How can a small protein grip a surface that mixes positive charge with exposed nonpolar groups? That is the problem posed by this site on a DUF4258 domain-containing protein from Alphaproteobacteria, where lysines and an arginine lie alongside valine, glycine and tyrosine. All structures and binding effects here are computed, and however believable, none has been measured.

Target sequence: MKSNDPWLPNVATDKLRAIARDPKFTIAYKLHAKERLAERNLIASDVLYALKYGFVYEQAIPATRQGFFRYRVECKTPNSGSRAIGVVVIPNHVGCYMKIVTVMWIDEFERRDGSIIGE

Starting binder sequence: GKEFEKILKRLETLFDNLINKKDVEKSMNEIMNLLDKLSDSQQLEAYEHIKKYIKAKYGSKSGLSDDEFEKLVRTAFFGADNEDVVDEFIKVFQ

Backbone model:
């Protein structure tokens, strides 16, 4: 990304949805994210659904790369039932690309002052 | 300009390094650093250049359709900081 400023949550929601719905969209999973999905009986379609229909509520956190940011998308998916999942992503809008860093159950985090982004 | 042409030549070398398993981690980092110096339109132009370069030099070894090749190179070009992405890219040319 060329901008050094992250998107605010409401803008991030719209931008991530636009990337995820683009026919050129490509996605990569870190191994950690694949492991987290398997542990929760979640699949790639849960991630894709969350990216297309979910919401960003929290401020972005800088990624290791300058000018890139981590966003957490939150969503209940058809497969997740009543539990919301969180999907941490680093988007690249120029390449129409996202890296999936990790996945979590939202109800297991956030309420204890812990950082979810580092997982 | 002349700076952009130098970046294109360097990117060619860095992708050669990846495919030949030479200095992979260093090359991954340098690719991303070079892209950070480019405007959005320059990144797209560089992507098209590198796609053509890789196809001309290595494309016969891939066995991929044009669509599969496009997806592979786009993912590697913009996701060069992801080890899994780079590993899959390298495997295609072995």
């Amino acid at each position: 990304m060329k901008s050094n400023d992250p998107w605010l949550p409401n803008v991030a929601t719209d931008k991530l949805r636009a990337i995820a719905r683009d026919p050129k969209f490509t996605i990569a999973y870190k191994l950690h994210a694949k492991e987290r999905l398997a542990e929760r009986n979640l699949i790639a379609s849960d991630v894709l659904y969350a990216l297309k229909y979910g919401f960003v509520y929290e401020q972005a956190i800088p990624a290791t790369r300058q000018g890139f940011f981590r966003y957490r998308v939150e969503c209940k998916t058809p497969n997740s039932g009543s539990r919301a999942i969180g999907v941490v992503v680093i988007p690249n809008h120029v390449g129409c690309y996202m890296k999936i860093v990790t996945v979590m159950w939202i109800d297991e985090f956030e309420r204890r002052d812990g950082s979810i982004i580092g997982e | 300009g002349k700076e952009f042409e130098k970046i294109l030549k360097r990117l060619e070398t860095l992708f050669d390094n990846l495919i030949n398993k030479k200095d992979v981690e260093k090359s991954m980092n340098e690719i991303m650093n070079l892209l950070d110096k480019l405007s959005d339109s320059q990144q797209l132009e560089a992507y098209e250049h590198i796609k053509k370069y890789i196809k001309a030099k290595y494309g016969s070894k891939s066995g991929l359709s044009d669509d599969e090749f496009e997806k592979l190179v786009r993912t590697a070009f913009f996701g060069a900081d992801n080890e899994d992405v780079v590993d899959e890219f390298i495997k295609v040319f072995q």

The binder, a 94-residue miniprotein, begins as the current lead. Its helix 2 touches target Arg65, helix 3 covers target Val94, and helix 4 lies across target Thr26, Gly95 and Tyr97. The following loop meets target Lys99. All mutations are in the binder.

## Variant 1

What do D36Q in helix 2 and S41K in helix 3 do?

Result: This is a much better predicted binder and becomes the current lead. The mutated residues' own contacts hardly explain why: position 36 goes from grazing target Lys2 to grazing Arg65 and Gln66, and position 41 has no steady partner. The benefit may be indirect, since binder Asn33, Gln43 and Arg74 gain hydrogen bonds to target Arg65, Asn92 and the Lys24 backbone, respectively.

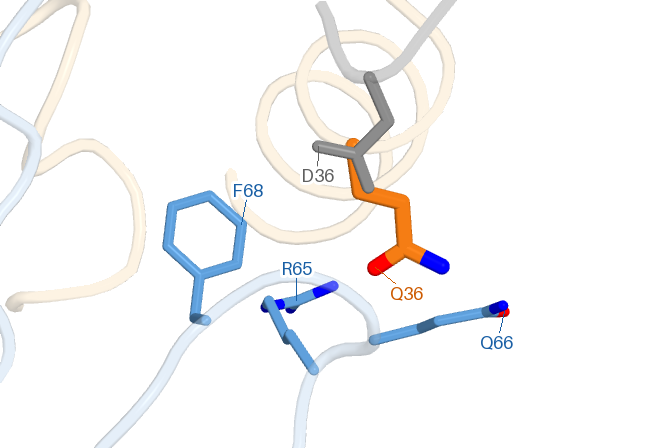
D36Q with target Arg65, Gln66 and Phe68; the old side chain is gray, the new one orange and the target blue. The close-ups each come from a single predicted structure, whose polar contacts are dashed; the text counts only contacts that most of the models share.

## Variant 2

How do K6R, M32V, Q36D and N82D fare together?

Result: Predicted affinity is higher, and all four are carried forward. The restored Asp36 forms a salt bridge with target Arg65, which binder Val32 touches as methionine did. In the loop, Asp82 trades contacts with target Ala28 and Tyr29 for salt bridges to Lys30 and Lys99. Binder Arg6 has no steady contact. Charge pairing is a plausible cause, though no mutation is isolated.

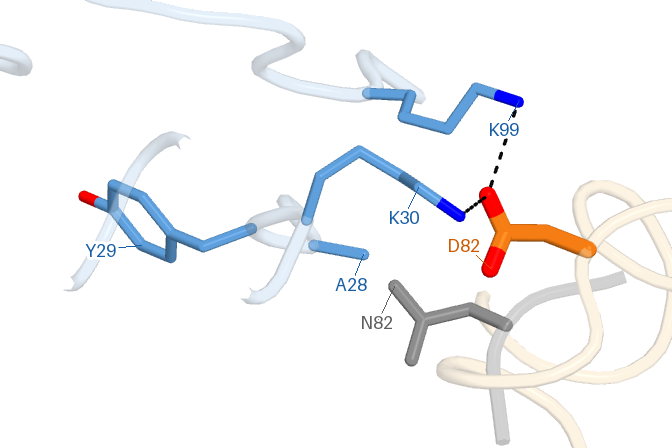
N82D with target Ala28, Tyr29, Lys30 and Lys99.

## Variant 3

What follows from V32L in helix 2 and D81K in the loop?

Result: Computed binding goes down sharply. Binder Asp81 bridges target Arg65 and Lys99; lysine gives up both salt bridges, though it hydrogen-bonds to target Thr64. Binder Leu32 also loosens the contact with Arg65. Placing a positive charge between two others probably hurts.

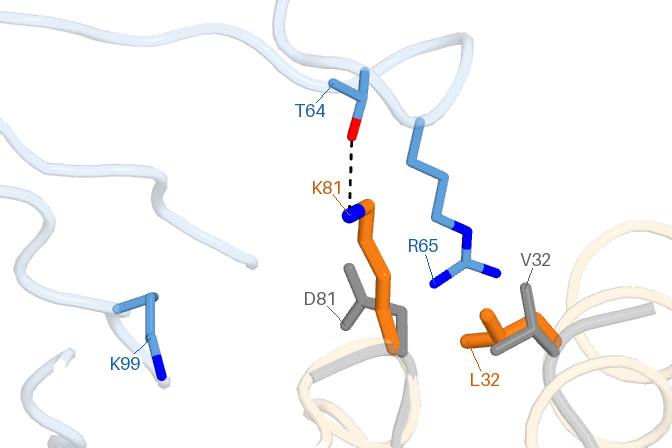
D81K and V32L with target Thr64, Arg65 and Lys99.

## Variant 4

What happens with L8K, V32D, Q43L and A80I?

Result: The variant comes out far behind in the prediction. No reliable binding arrangement emerges, so new contacts cannot be read. In the current lead, Val32 rests on target Arg65 and Gln43 brushes target Val94, while Leu8 and Ala80 lack steady target contacts. Charges replacing two nonpolar residues might disturb the binder's fold.

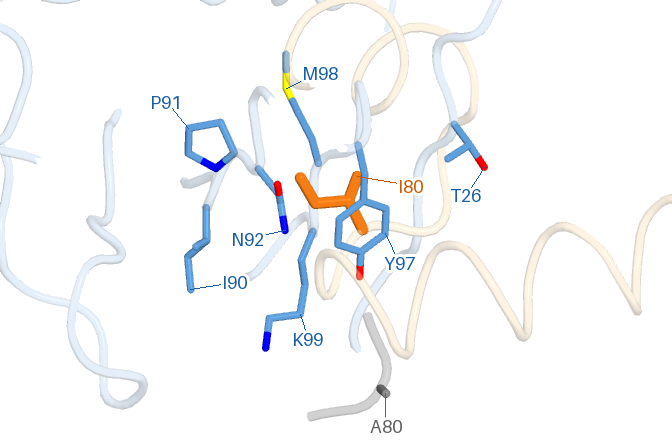
A80I, laid onto the earlier design's pose, with target Thr26, Asn92, Tyr97 and Lys99.

## Variant 5

How does the binder respond to D40M in helix 3 and D84I in helix 5?

Result: Predicted affinity is much lower. Binder Met40 still touches target Val94, and binder Ile84 sits more closely against target Lys30 and Leu31. However, binder Phe78 loses its packing on target Tyr97, and binder Asp82 its packing on target Lys99. Removing two acids may also weaken attraction to this basic site.

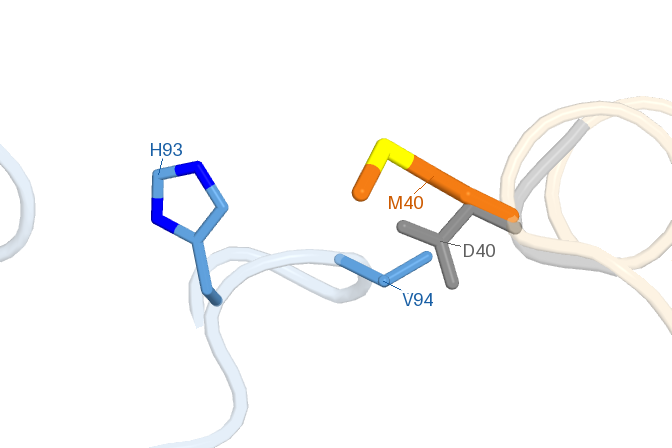
D40M with target His93 and Val94.

## Variant 6

What do V32K, L35A, D36E and K37E do in helix 2?

Result: The set is computed to be strongly unfavorable. Binder Lys32 still touches target Arg65 and binder Glu36 retains the salt bridge to it, while Ala35 loses a faint contact and position 37 has none. Like charges meeting at position 32 could be costly, as could weaker internal packing from the small alanine.

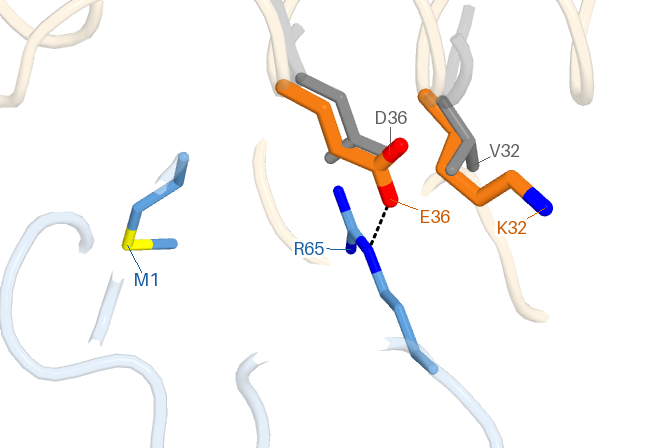
D36E and V32K with target Met1 and Arg65.

## Variant 7

What comes of L35A, L38V, L44M and E70L?

Result: This is a far poorer predicted binder. Its Met44 keeps leucine's contact with target Val94, and the other three positions touch little or nothing. Yet the binder shifts, and its Arg74, Thr75 and Phe78 lose contacts with target Lys24, Thr26 and Asn92, respectively. Altered packing between helices may be responsible.

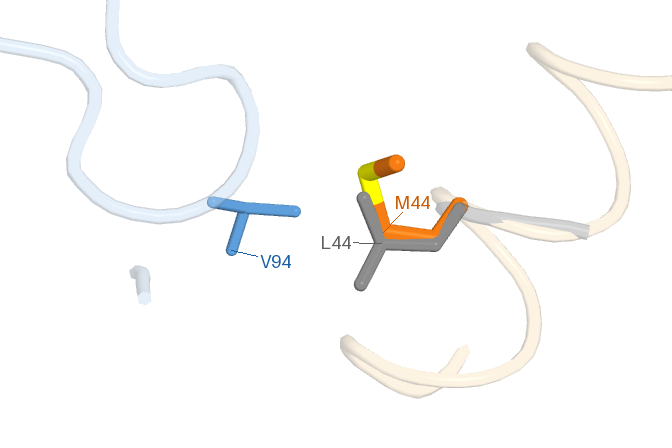
L44M with target Val94.

## Variant 8

How do L35I, Q43H, L44A and D82L perform?

Result: Computed binding falls steeply. The model finds no dependable placement for the binder. Leucine at 82 cannot form aspartate's salt bridges to target Lys30 and Lys99, and alanine at 44 offers less surface to target Val94. Either could matter; positions 35 and 43 only skim the target in the current lead.

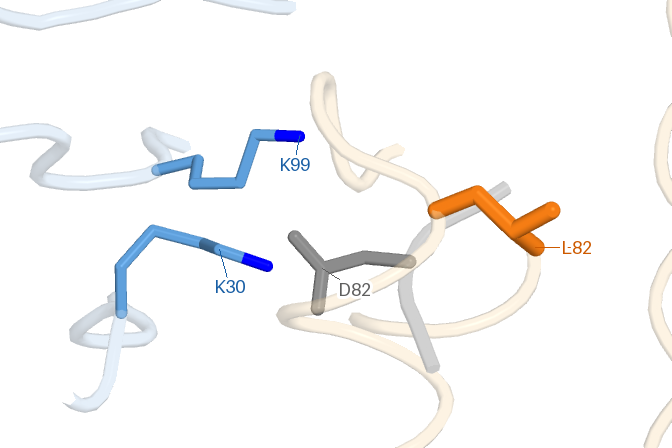
D82L, laid onto the earlier design's pose, with target Lys30 and Lys99.

## Variant 9

What about T75E in helix 4 with D82S in the loop?

Result: The pair is computed to be highly unfavorable. Binder Thr75 hydrogen-bonds to target Thr26 and lies against Tyr97, whereas glutamate merely touches Thr26. Binder Ser82 loses both lysine salt bridges. The acid added at 75 apparently cannot make up for the one removed.

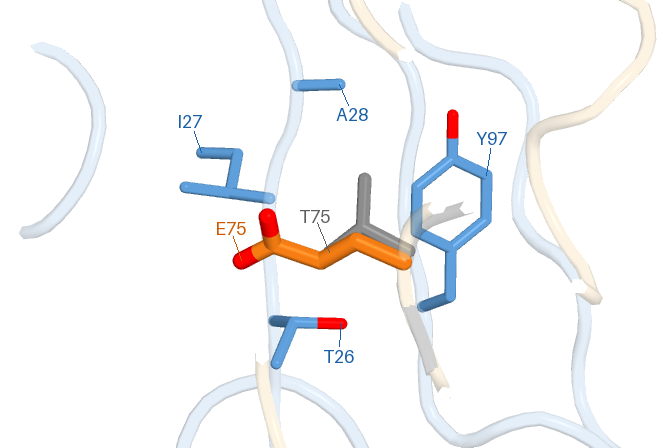
T75E with target Thr26, Ile27, Ala28 and Tyr97.

## Variant 10

What is the effect of D81I in the loop and V85Y in helix 5?

Result: Predicted affinity is far lower. Binder Ile81 still leans on target Arg65 but cannot pair with its charge or that of Lys99. Binder Tyr85 loses valine's light contact with target Ala28 and Tyr97, and binder Asp36 loses its salt bridge. As in variant 3, the acid at 81 seems to be missed.

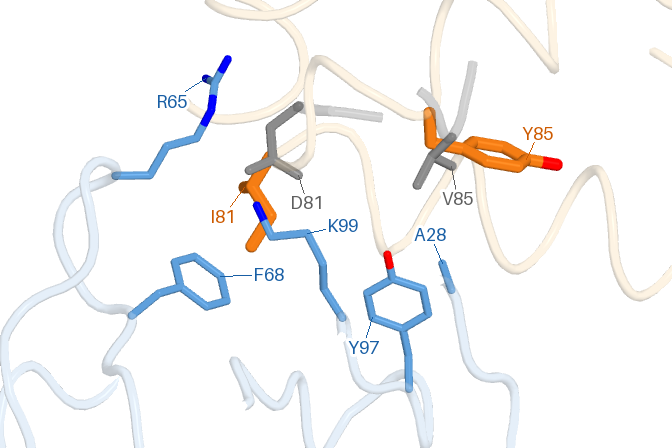
D81I and V85Y with target Ala28, Arg65, Tyr97 and Lys99.

## Variant 11

Where do L35F, K37A, T75S and D82G leave the design?

Result: It lands far behind in the prediction. Its position on the target is uncertain, so any reason is tentative. Glycine removes the acid facing target Lys30 and Lys99, serine lacks threonine's methyl group near target Tyr97, and phenylalanine may crowd helix 2.

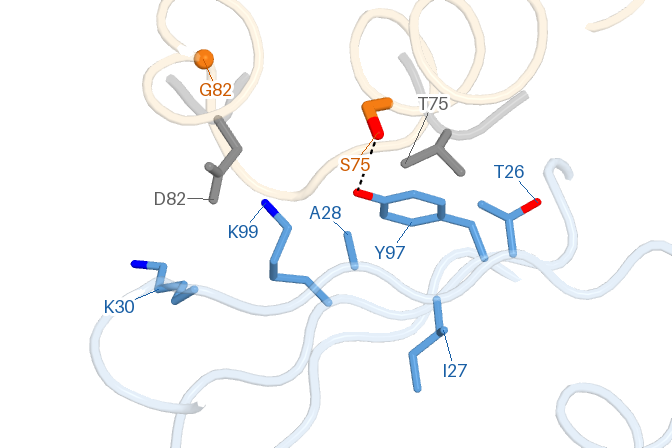
T75S and D82G with target Thr26, Lys30, Tyr97 and Lys99.

## Variant 12

How do R74Q in helix 4 and D82Y in the loop fare?

Result: Computed binding drops a long way. Binder Gln74 keeps arginine's hydrogen bond to the target Gly95 backbone and adds one to Thr26, but no longer rests on Lys24. Binder Tyr82 has no steady partner, and the complex shifts. Binder Asp81 picks up target Lys30, seemingly too little to replace the two salt bridges lost at 82.

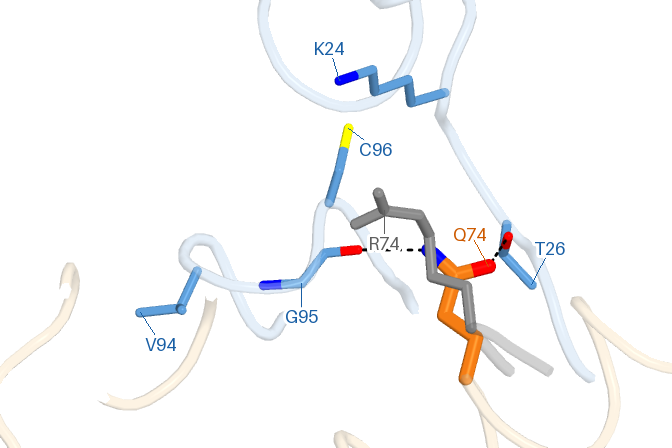
R74Q with target Lys24, Thr26, Val94 and Gly95.

## Variant 13

What do E70V in helix 4 and D82E in the loop bring?

Result: They make a much poorer predicted binder. The contacts do not explain it: binder Glu82 keeps both salt bridges to target Lys30 and Lys99, and position 70 stays off the interface. The longer acid, the lost charge at 70, or valine's low helix preference could each contribute.

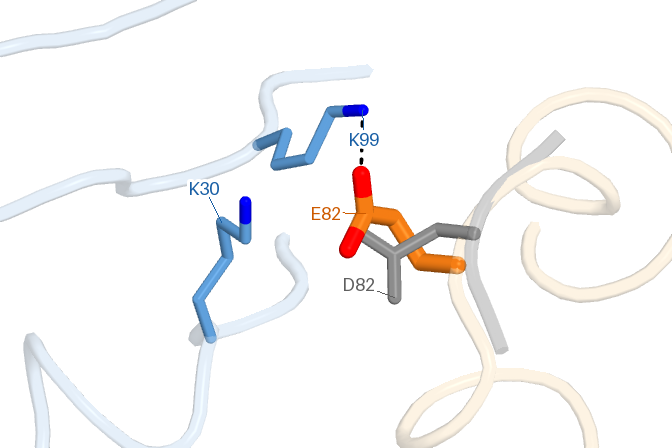
D82E with target Lys30 and Lys99.

## Variant 14

What happens with L35I in helix 2 and E70D in helix 4?

Result: This variant comes out ahead in the prediction and becomes the current lead. Binder Ile35 only grazes target Arg65, as leucine did, and Asp70 has no steady contact. Binder Phe78, however, gains a backbone hydrogen bond to Arg65, suggesting a small change in seating. L35I also appears in variant 8, whose other mutations now look the likelier problem.

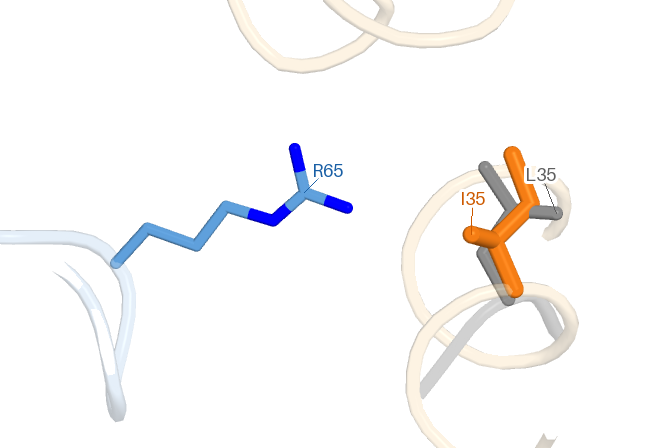
L35I with target Arg65.

## Variant 15

What is the effect of K26A in helix 2 and K61R in helix 3?

Result: Predicted affinity is about the same, and the current lead stays. Neither position has a steady target contact before or after, which fits the lack of effect.

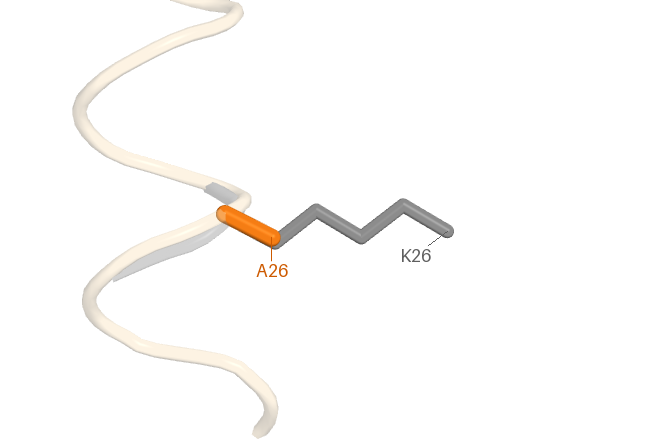
K26A, with no target residue close enough to draw.

## Variant 16

How does helix 4 take R74Y and F78V?

Result: Computed binding goes down heavily. No trustworthy complex is found. In the current lead, Phe78 spreads over target Asn92, Val94, Gly95 and Tyr97, while Arg74 lies on target Lys24 and Thr26 and hydrogen-bonds to the Gly95 backbone. Valine is probably too small to replace the ring, and tyrosine lacks arginine's flexible reach.

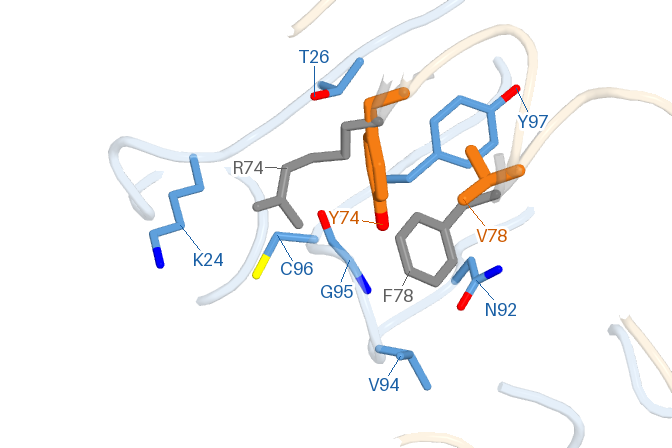
R74Y and F78V with target Lys24, Thr26, Asn92, Val94, Gly95 and Tyr97.

## Variant 17

What follows from R74Y, F78L, D81E and D82W?

Result: The combination is computed to be very unfavorable. Again the binder's placement is unresolved. Leucine lacks the flat ring at 78, glutamate lengthens the acid facing target Arg65, and tryptophan removes a partner for target Lys99. Since R74Y is shared with variant 16, neither variant isolates the need for Phe78.

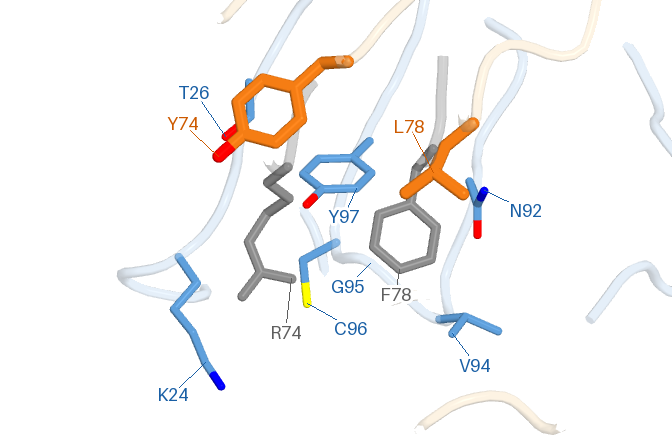
F78L and R74Y with target Lys24, Thr26, Asn92, Val94, Gly95 and Tyr97.

## Variant 18

What do D87N and E88D do in helix 5?

Result: Computed binding is essentially unchanged, and neither is kept. Both positions stay clear of the target, so an acid can apparently be spared here.

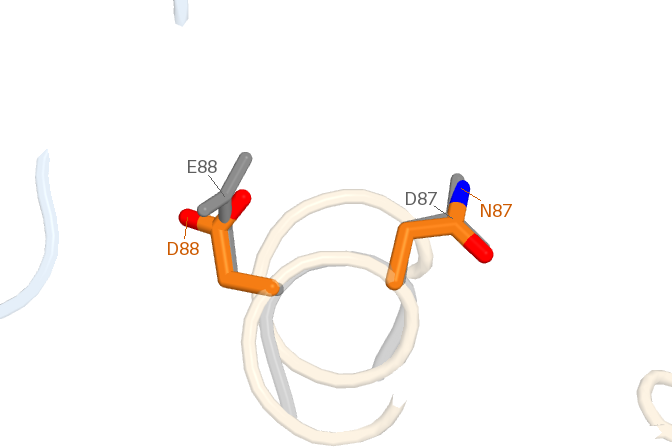
E88D and D87N, with no target residue close enough to draw.

## Variant 19

How do I35N in helix 2 and D82E in the loop fare?

Result: The variant falls far behind in the prediction. Binder Asn35 still skims target Arg65, and binder Glu82 keeps the salt bridge to target Lys99 while also touching Lys30. But binder Phe78 loses its contacts with target Arg65 and Asn92, and binder Asp81 its packing on Arg65. Together with variant 13, this casts suspicion on the longer acid, though polar Asn35 could also unsettle the helices.

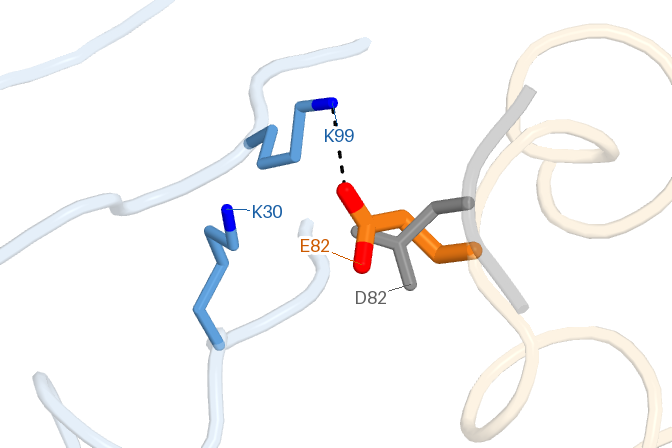
D82E with target Lys30 and Lys99.

## What the predictions favor

Variant 14 is the best overall and a far better predicted binder than the start, differing by K6R, M32V, L35I, S41K, E70D and N82D.

Final binder sequence: GKEFERILKRLETLFDNLINKKDVEKSMNEIVNLIDKLSDKQQLEAYEHIKKYIKAKYGSKSGLSDDEFDKLVRTAFFGADDEDVVDEFIKVFQ

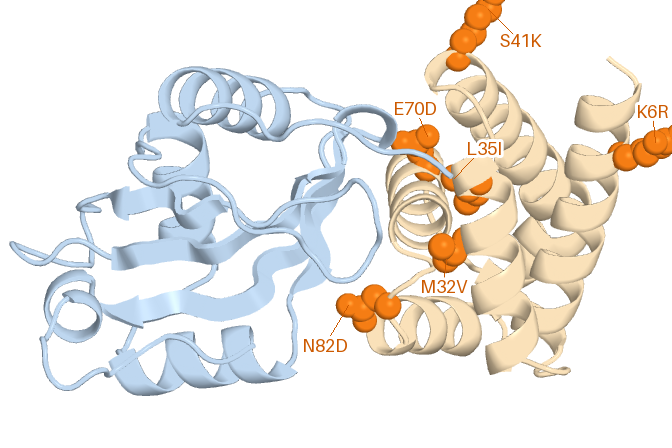
The final complex, with the target pale blue, the binder pale orange and the side chains that differ from the start as orange spheres.

The predictions favor a compact packed center bordered by acids. Binder Phe78 supplies a broad ring over target Asn92, Val94, Gly95 and Tyr97. Binder Thr75 offers a small hydrogen-bonding side chain to target Thr26, and binder Arg74 a long one that reaches the target Gly95 backbone. Nonpolar Leu44 and Val32 on the binder rest on target Val94 and Arg65, respectively.

Around this center, the models prefer aspartates: binder Asp36 for target Arg65, Asp81 for Arg65 and Lys99, Asp82 for Lys99, and Asp40 for Lys2. Position 35 does best with leucine or isoleucine, perhaps for structural reasons.

Because mutations come in groups, each rule is an inference. The predictions argue against positive charge beside target Arg65, removing or lengthening the loop's aspartates, and replacing binder Arg74 and Phe78 together. Even a mutation that preserves a salt bridge can belong to a much poorer predicted binder.